Reading a minibinder interface, mutation by mutation

An arginine on a loop, next to last in the target's chain, shares a binding site with the chain's very first residue and a stretch of helical surface. The target is a C_GCAxxG_C_C family protein from Geobacteraceae, and its partner is a 71-residue minibinder. All structures and effects described here come from computational prediction, not measurement.

Target sequence: MSRIQAEQLALAHSESGLHCAESVASAITKLFCPDQAGIVCRMATGFGGGLAGSRQEACGALTGGVLAIGLLCGRTTPEQDRETAYRISTAYRERFMARFGASICQTLRDGFTTDDTRTACRSLTAEAAGMLYDLLQEHGYAVNRF

Starting binder: NEEEEAEEALEEYLEYYKENADEFREQGLSDVDIRLEFLEELEELEELFESEEEFDEFVKEAMALLAEVLQ

Predicted structure:
Amino acid sequence: MSRIQAEQLALAHSESGLHCAESVASAITKLFCPDQAGIVCRMATGFGGGLAGSRQEACGALTGGVLAIGLLCGRTTPEQDRETAYRISTAYRERFMARFGASICQTLRDGFTTDDTRTACRSLTAEAAGMLYDLLQEHGYAVNRF
Amino acid sequence: NEEEEAEEALEEYLEYYKENADEFREQGLSDVDIRLEFLEELEELEELFESEEEFDEFVKEAMALLAEVLQ
């Protein structure tokens, strides 16, 4: 598996009718922890469209990716390690900001150079999944598919 | 040559998925699941390409073709 395949998988999810948060979360989870893809997708639904379609909060591609990070390296007790999830989430946000220049849904949409904003959002969503794929590989996570 | 070999494999994969898409759906596979299986098939072709960029462009074109076949 490579970065382009993660991007194409996220694109496939969004083309099926899922939005950005669901698409990134599902694509990453299908690759790294497939047993949990369904439940992560459900958890991601409300983050779509800059939180519930408001466009006023963080892009769903970013928040959906953070959900997937939490699935892979999050904690359930305060004694367990928090720093790995923070480190990967910080790196993901930094790459996202470097590439797209903003994190707020409406701000990103205002920056699109095309009137076809749905296609632009899907392309952004695919690229974000690719970024997160690379980060997870760099941090030692392996694709879990047969 | 290797580029011709990759194009021939792609044509064979696309025909297979076109003929079997309905059977996959009856087995419970979503369109996304079918696309993931197809992506795994394409991975086996990576060695036929001289660079990652050439393979990546091939994958993008192949996935667009699959999308049309599945309609």

The binder's second helix supplies most of the interface. Its V32, R35, L36 and L39 rest on the target's helices, D33 pairs with target K30, and E37 and E40 pair with that arginine, R145. The third helix covers target I4 and Q8. Every mutation is in the binder, and each design is compared with the current lead, initially this starting sequence.

Q: What happens with L to D at position 36 and M to H at position 63?

A: The design is predicted to bind far worse. L36 lay against target L9 and R145, and M63 against target Q8, but now the binder cannot be placed reliably. Burying a charge beside a leucine may be costly, though either mutation could be responsible.

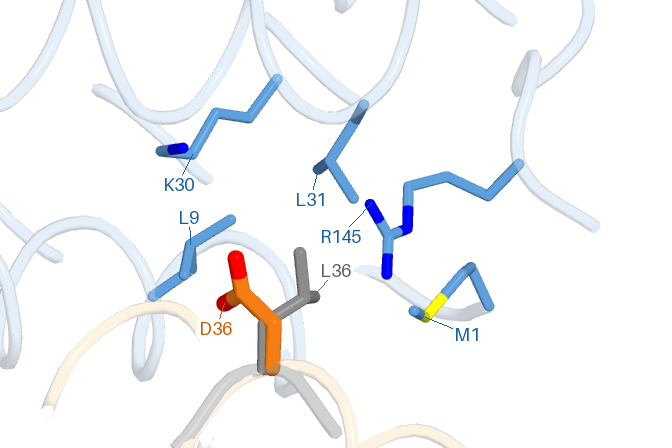
L to D at position 36 is overlaid on the earlier pose near target L9 and R145, with the old side chain gray, the new one orange and target residues blue. These views use one predicted model apiece and draw its polar contacts as dashes; the text follows the consensus of the predictions, so the two can differ.

Q: What about D to A at position 33?

A: The predicted effect is strongly negative. D33 formed a salt bridge with target K30, which alanine cannot do. No dependable binding arrangement emerges, suggesting that this charge pair helps locate the helix.

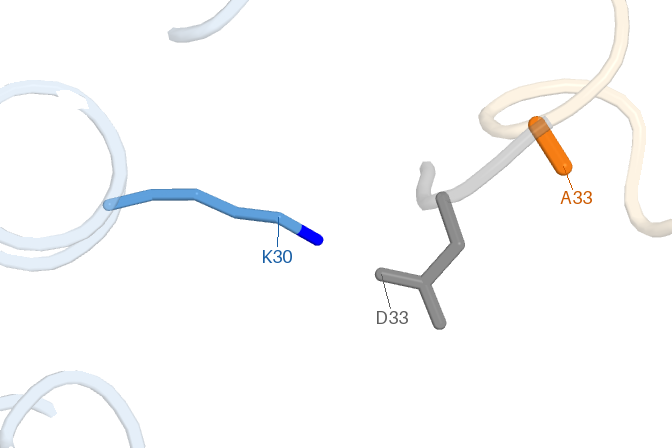
D to A at position 33 is shown with target K30.

Q: How does V to T at position 32 fare?

A: It comes out far behind in the prediction. Valine nestled against target H13 and K30, while the threonine design has no settled placement. The two side chains are similar in shape, so trading a methyl for a hydroxyl is the likely problem.

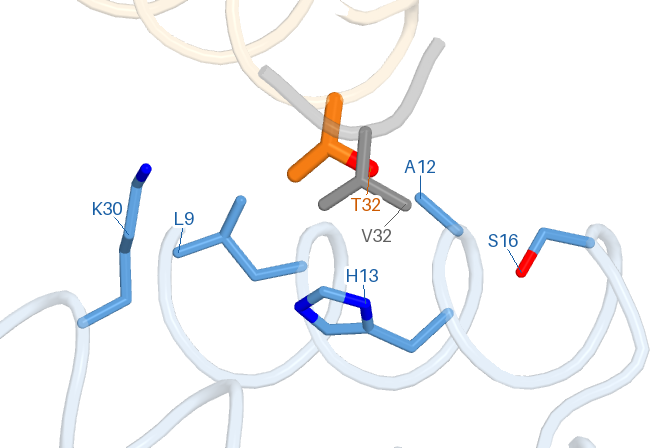
V to T at position 32 appears beside target H13 and K30.

Q: And V to S at position 32?

A: The modelled interaction gets weaker, and the pose is again uncertain. A preference for nonpolar contact with target H13 and K30 would fit both results, though it does not explain why serine costs less than threonine.

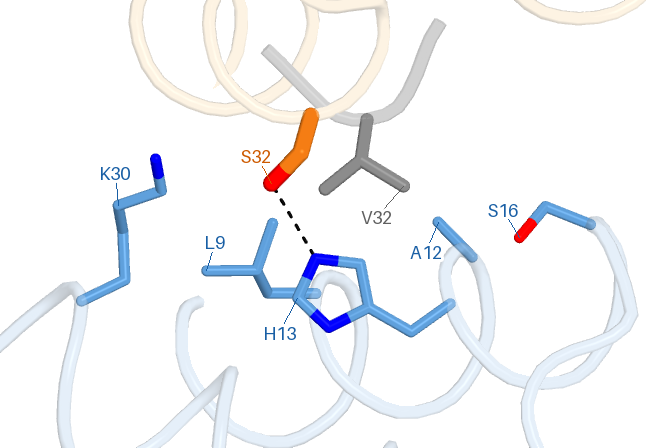
Target H13, S16 and K30 surround V to S at position 32.

Q: What follows from L to N at position 39 with E to Y at position 40?

A: The pair is predicted to be deleterious. L39 touched target Q5 and Q8, while E40 touched target M1 and paired with R145. With both replaced and no trustworthy pose, their effects cannot be separated.

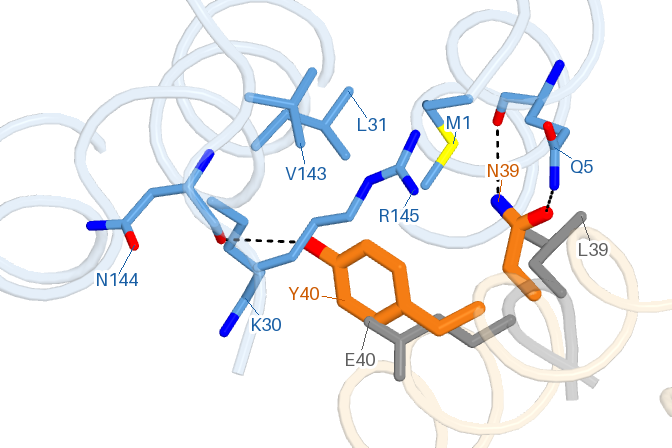
L to N at position 39 and E to Y at position 40 appear with target M1, Q5 and R145.

Q: What does D to S at position 33 do?

A: Predicted binding is much worse, and the binder's placement is unclear. Serine can form hydrogen bonds but fares like alanine, which points to aspartate's negative charge as what suits target K30.

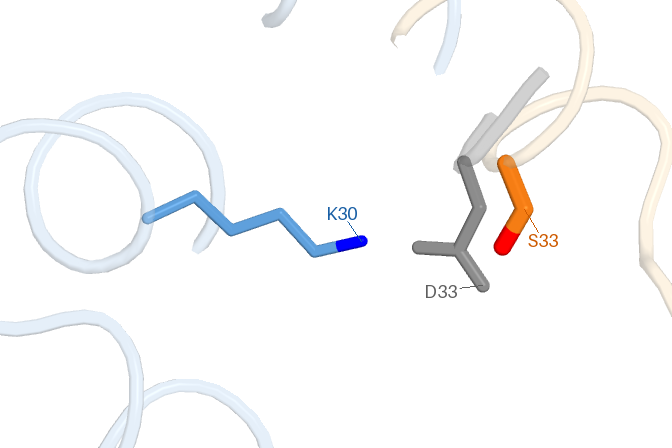
D to S at position 33 is drawn near target K30.

Q: Where does L to D at position 39 leave the design?

A: Far behind in the prediction, with no reliable pose. Leucine lay against target Q5 and Q8, and even polar glutamines offer methylene groups for packing. A carboxylate would probably shed water here for little return.

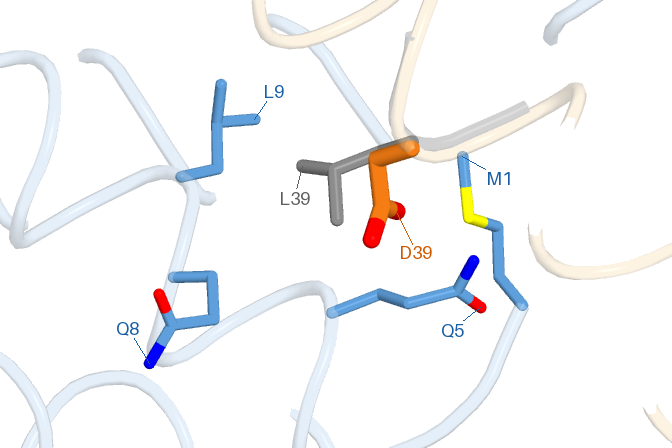
L to D at position 39 is overlaid on the earlier pose beside target Q5, Q8 and L9.

Q: How about L to R at position 36?

A: The predicted effect is negative. Leucine's neighbours were target L9 and R145, so arginine plausibly brings charge to a greasy spot near another positive group. Its own contacts are too uncertain to read.

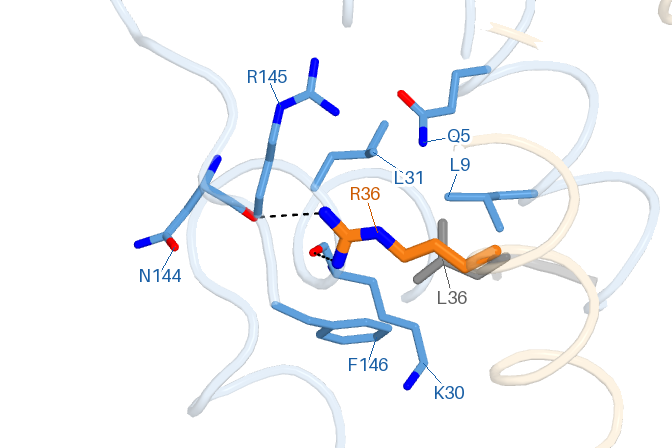
L to R at position 36 is shown among target L9, K30 and R145.

Q: What comes of E to F at position 43?

A: It is predicted to be neutral and is not kept. A hydrogen bond to the backbone of target M1 gives way to ring packing on M1 and Q5. Binder E40 and D56 gain contacts with target F146 and S2 respectively, while binder E37 loses target R145 and binder L39 loses target Q8. The exchanges appear to cancel.

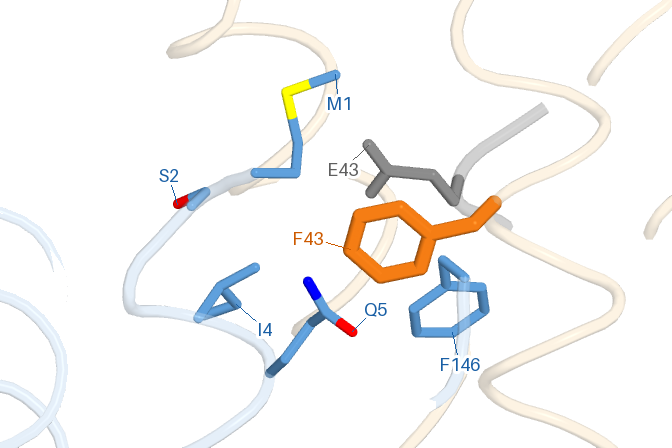
E to F at position 43 appears with target M1 and Q5.

Q: What if L to K at position 36 accompanies E to I at position 40?

A: This design is predicted to bind worse, and its pose is unresolved. It puts a charge where leucine met target L9 and removes an acid that paired with target R145. Either could account for the decline.

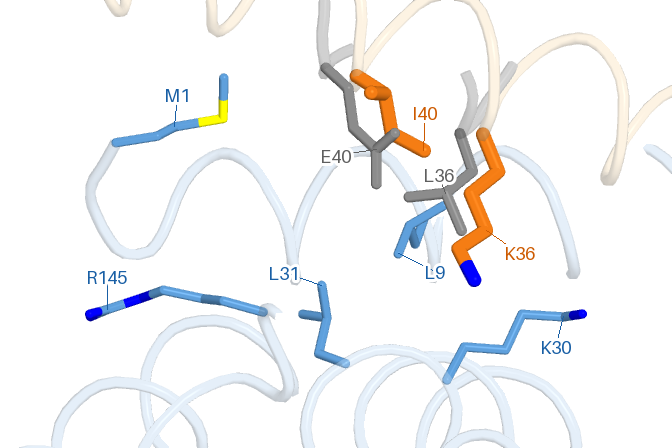
L to K at position 36 and E to I at position 40 are drawn with target M1, L9 and R145.

Q: And L to F at position 36?

A: The prediction is about level, so the starting sequence remains the current lead. The ring keeps target L9 and trades R145 for K30, L31 and F146. Binder E43 gains packing against target M1, while binder E37 loses its salt bridge. Position 36 seems to tolerate nonpolar bulk more readily than charge.

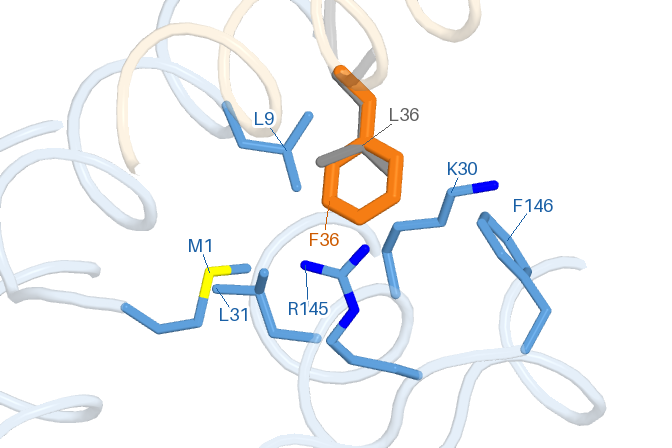
L to F at position 36 sits among target L9, K30, L31 and F146.

Q: What results from E to F at position 40 with E to D at position 43?

A: The design comes out ahead in the prediction and becomes the current lead. F40 gives up glutamate's salt bridge but covers target M1, V143 and R145. D43 keeps the hydrogen bond to the target's M1 backbone, adds one to Q5 and pairs with R145. Binder L36 and E37 lose that arginine, and binder L39 loses target Q8. The ring and acid may divide the work between packing and charge, but neither can be credited alone.

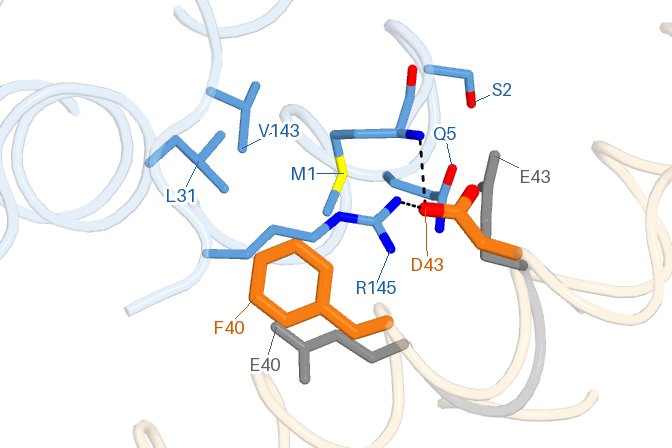
E to F at position 40 and E to D at position 43 appear with target M1, Q5, V143 and R145.

Q: How do S to N at position 30 and L to M at position 39 fare?

A: The modelled interaction weakens. Binder S30, in a loop, only grazed target K30, and asparagine makes no lasting contact. M39 adds packing on target Q8 but lacks leucine's backbone hydrogen bond to target Q5, and binder F40 loses target V143. The helix may sit differently, though the cause is not isolated.

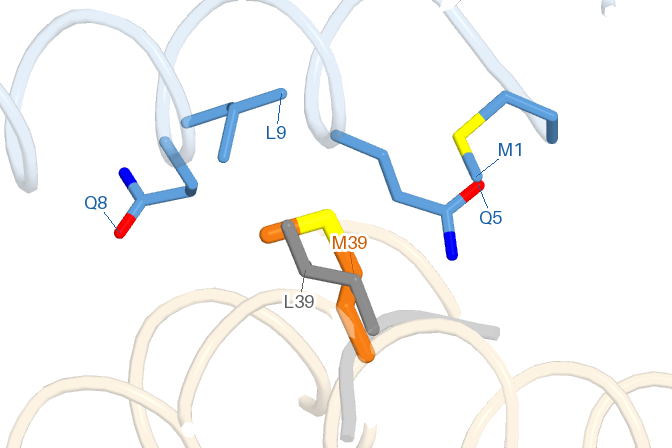
L to M at position 39 is shown with target Q5, Q8 and L9.

Q: What does E to R at position 46 do?

A: It is predicted to be beneficial and joins the current lead. The glutamate, on the second helix, had no consistent target partner, whereas arginine hydrogen-bonds to target Q5. Its length and donor groups probably let it reach that amide.

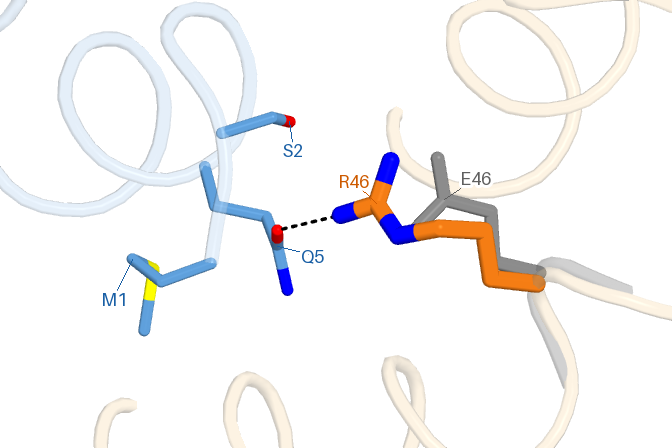
E to R at position 46 is drawn with target M1, S2 and Q5.

Q: What about L to F at position 39?

A: The predicted effect is sharply negative. Leucine fitted against target Q5 and L9, but with phenylalanine no convincing pose is found. The ring may be too bulky, so nonpolar character alone seems insufficient here.

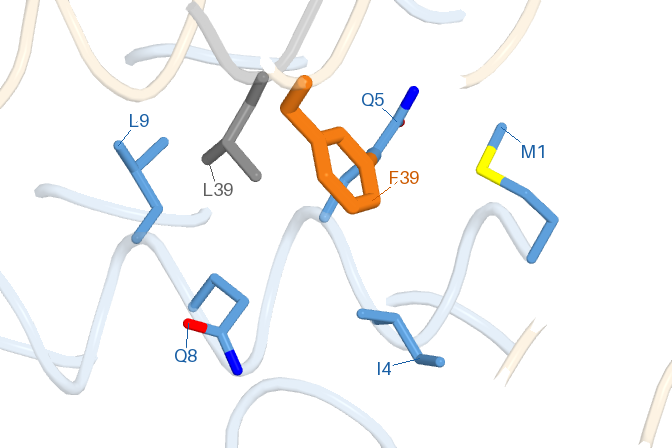
Target Q5, Q8 and L9 surround L to F at position 39.

Q: What happens with E to A at position 37 and D to Y at position 56?

A: The design is predicted to bind far worse. Position 37 has no persistent target contact before or after, and position 56 touches target I4 either way. Binder V59 loses target Q5, but the contacts do not explain so large a drop.

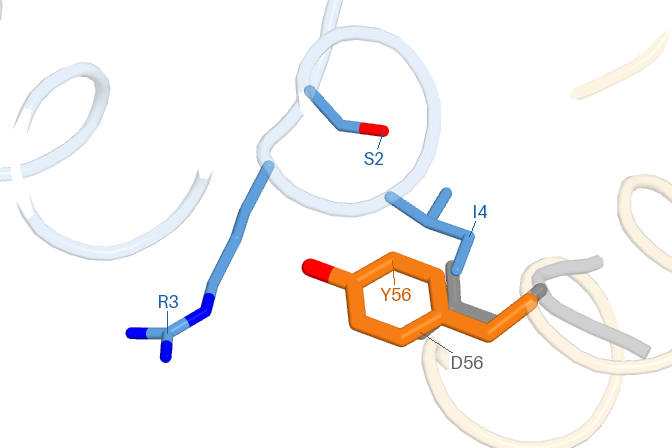
D to Y at position 56 appears beside target S2, R3 and I4.

Q: Where does R to Q at position 35 leave the design?

A: Ahead in the prediction, so it becomes the current lead. Arginine's salt bridge with target E15 disappears, glutamine merely brushes target A12, and binder V59 loses target I4. These contacts do not account for the gain, but they suggest that some salt bridges are dispensable.

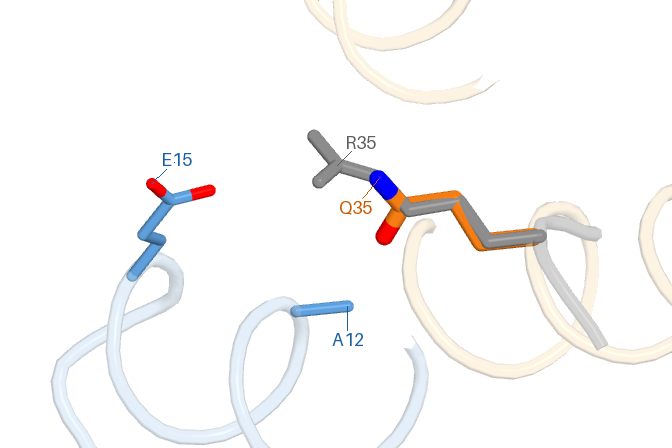
R to Q at position 35 is shown with target A12 and E15.

Q: What comes of V to I at position 32 with K to R at position 60?

A: The modelled interaction gets stronger, and both mutations are kept. Valine by now touched only target H13, while isoleucine reaches K30 too. R60 retains target I4 but drops Q8, and binder V59 regains target I4. Extra nonpolar surface at position 32 fits the earlier results, although the arginine could also contribute.

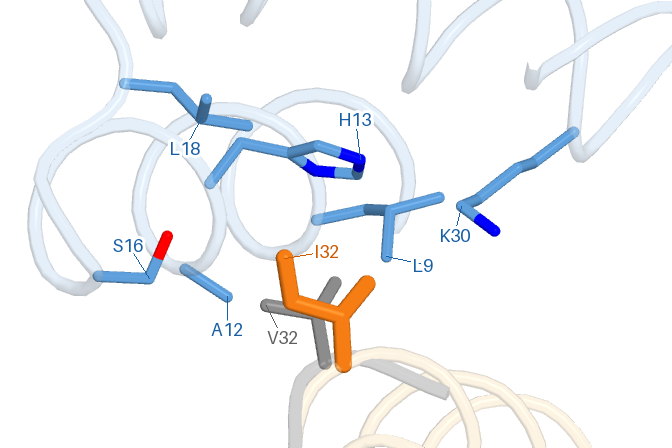
V to I at position 32 is drawn with target H13 and K30.

That design is the best overall and is predicted to bind far better than the start. It carries I32, Q35, F40, D43, R46 and R60, and its model again shows binder E37 paired with target R145.

Final binder: NEEEEAEEALEEYLEYYKENADEFREQGLSDIDIQLEFLFELDELRELFESEEEFDEFVREAMALLAEVLQ

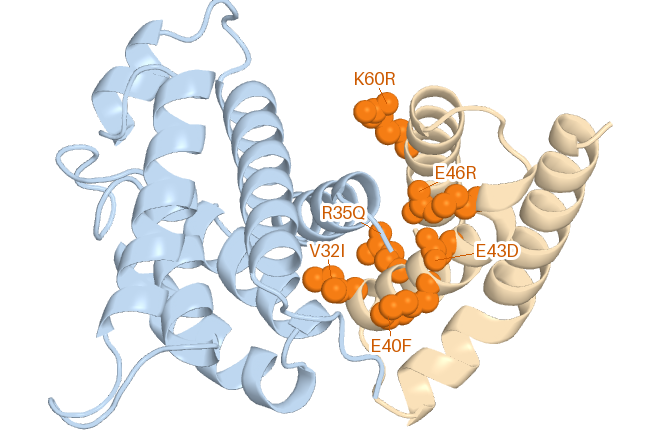
The whole final complex has the target in pale blue and the binder in pale orange, with side chains that differ from the start as orange spheres.

What, then, does this target want? Along the binder's second helix, the predictions favor a branched nonpolar residue at position 32 against target H13 and K30, and aspartate at 33 to pair with that lysine. They favor leucine or phenylalanine at 36 against target L9, and leucine at 39 against target Q5 and L9. Where the target's chain ends meet, they favor phenylalanine at 40 together with aspartate at 43, plus arginine at 46 to hydrogen-bond with target S2 and Q5. Glutamine is preferred to arginine at 35, and the third helix continues to cover target I4 and Q8.

The predictions argue against small polar residues at 32, losing the acid at 33, charge at 36, and an acid or aromatic ring at 39. They also disfavor alanine at 37 combined with tyrosine at 56.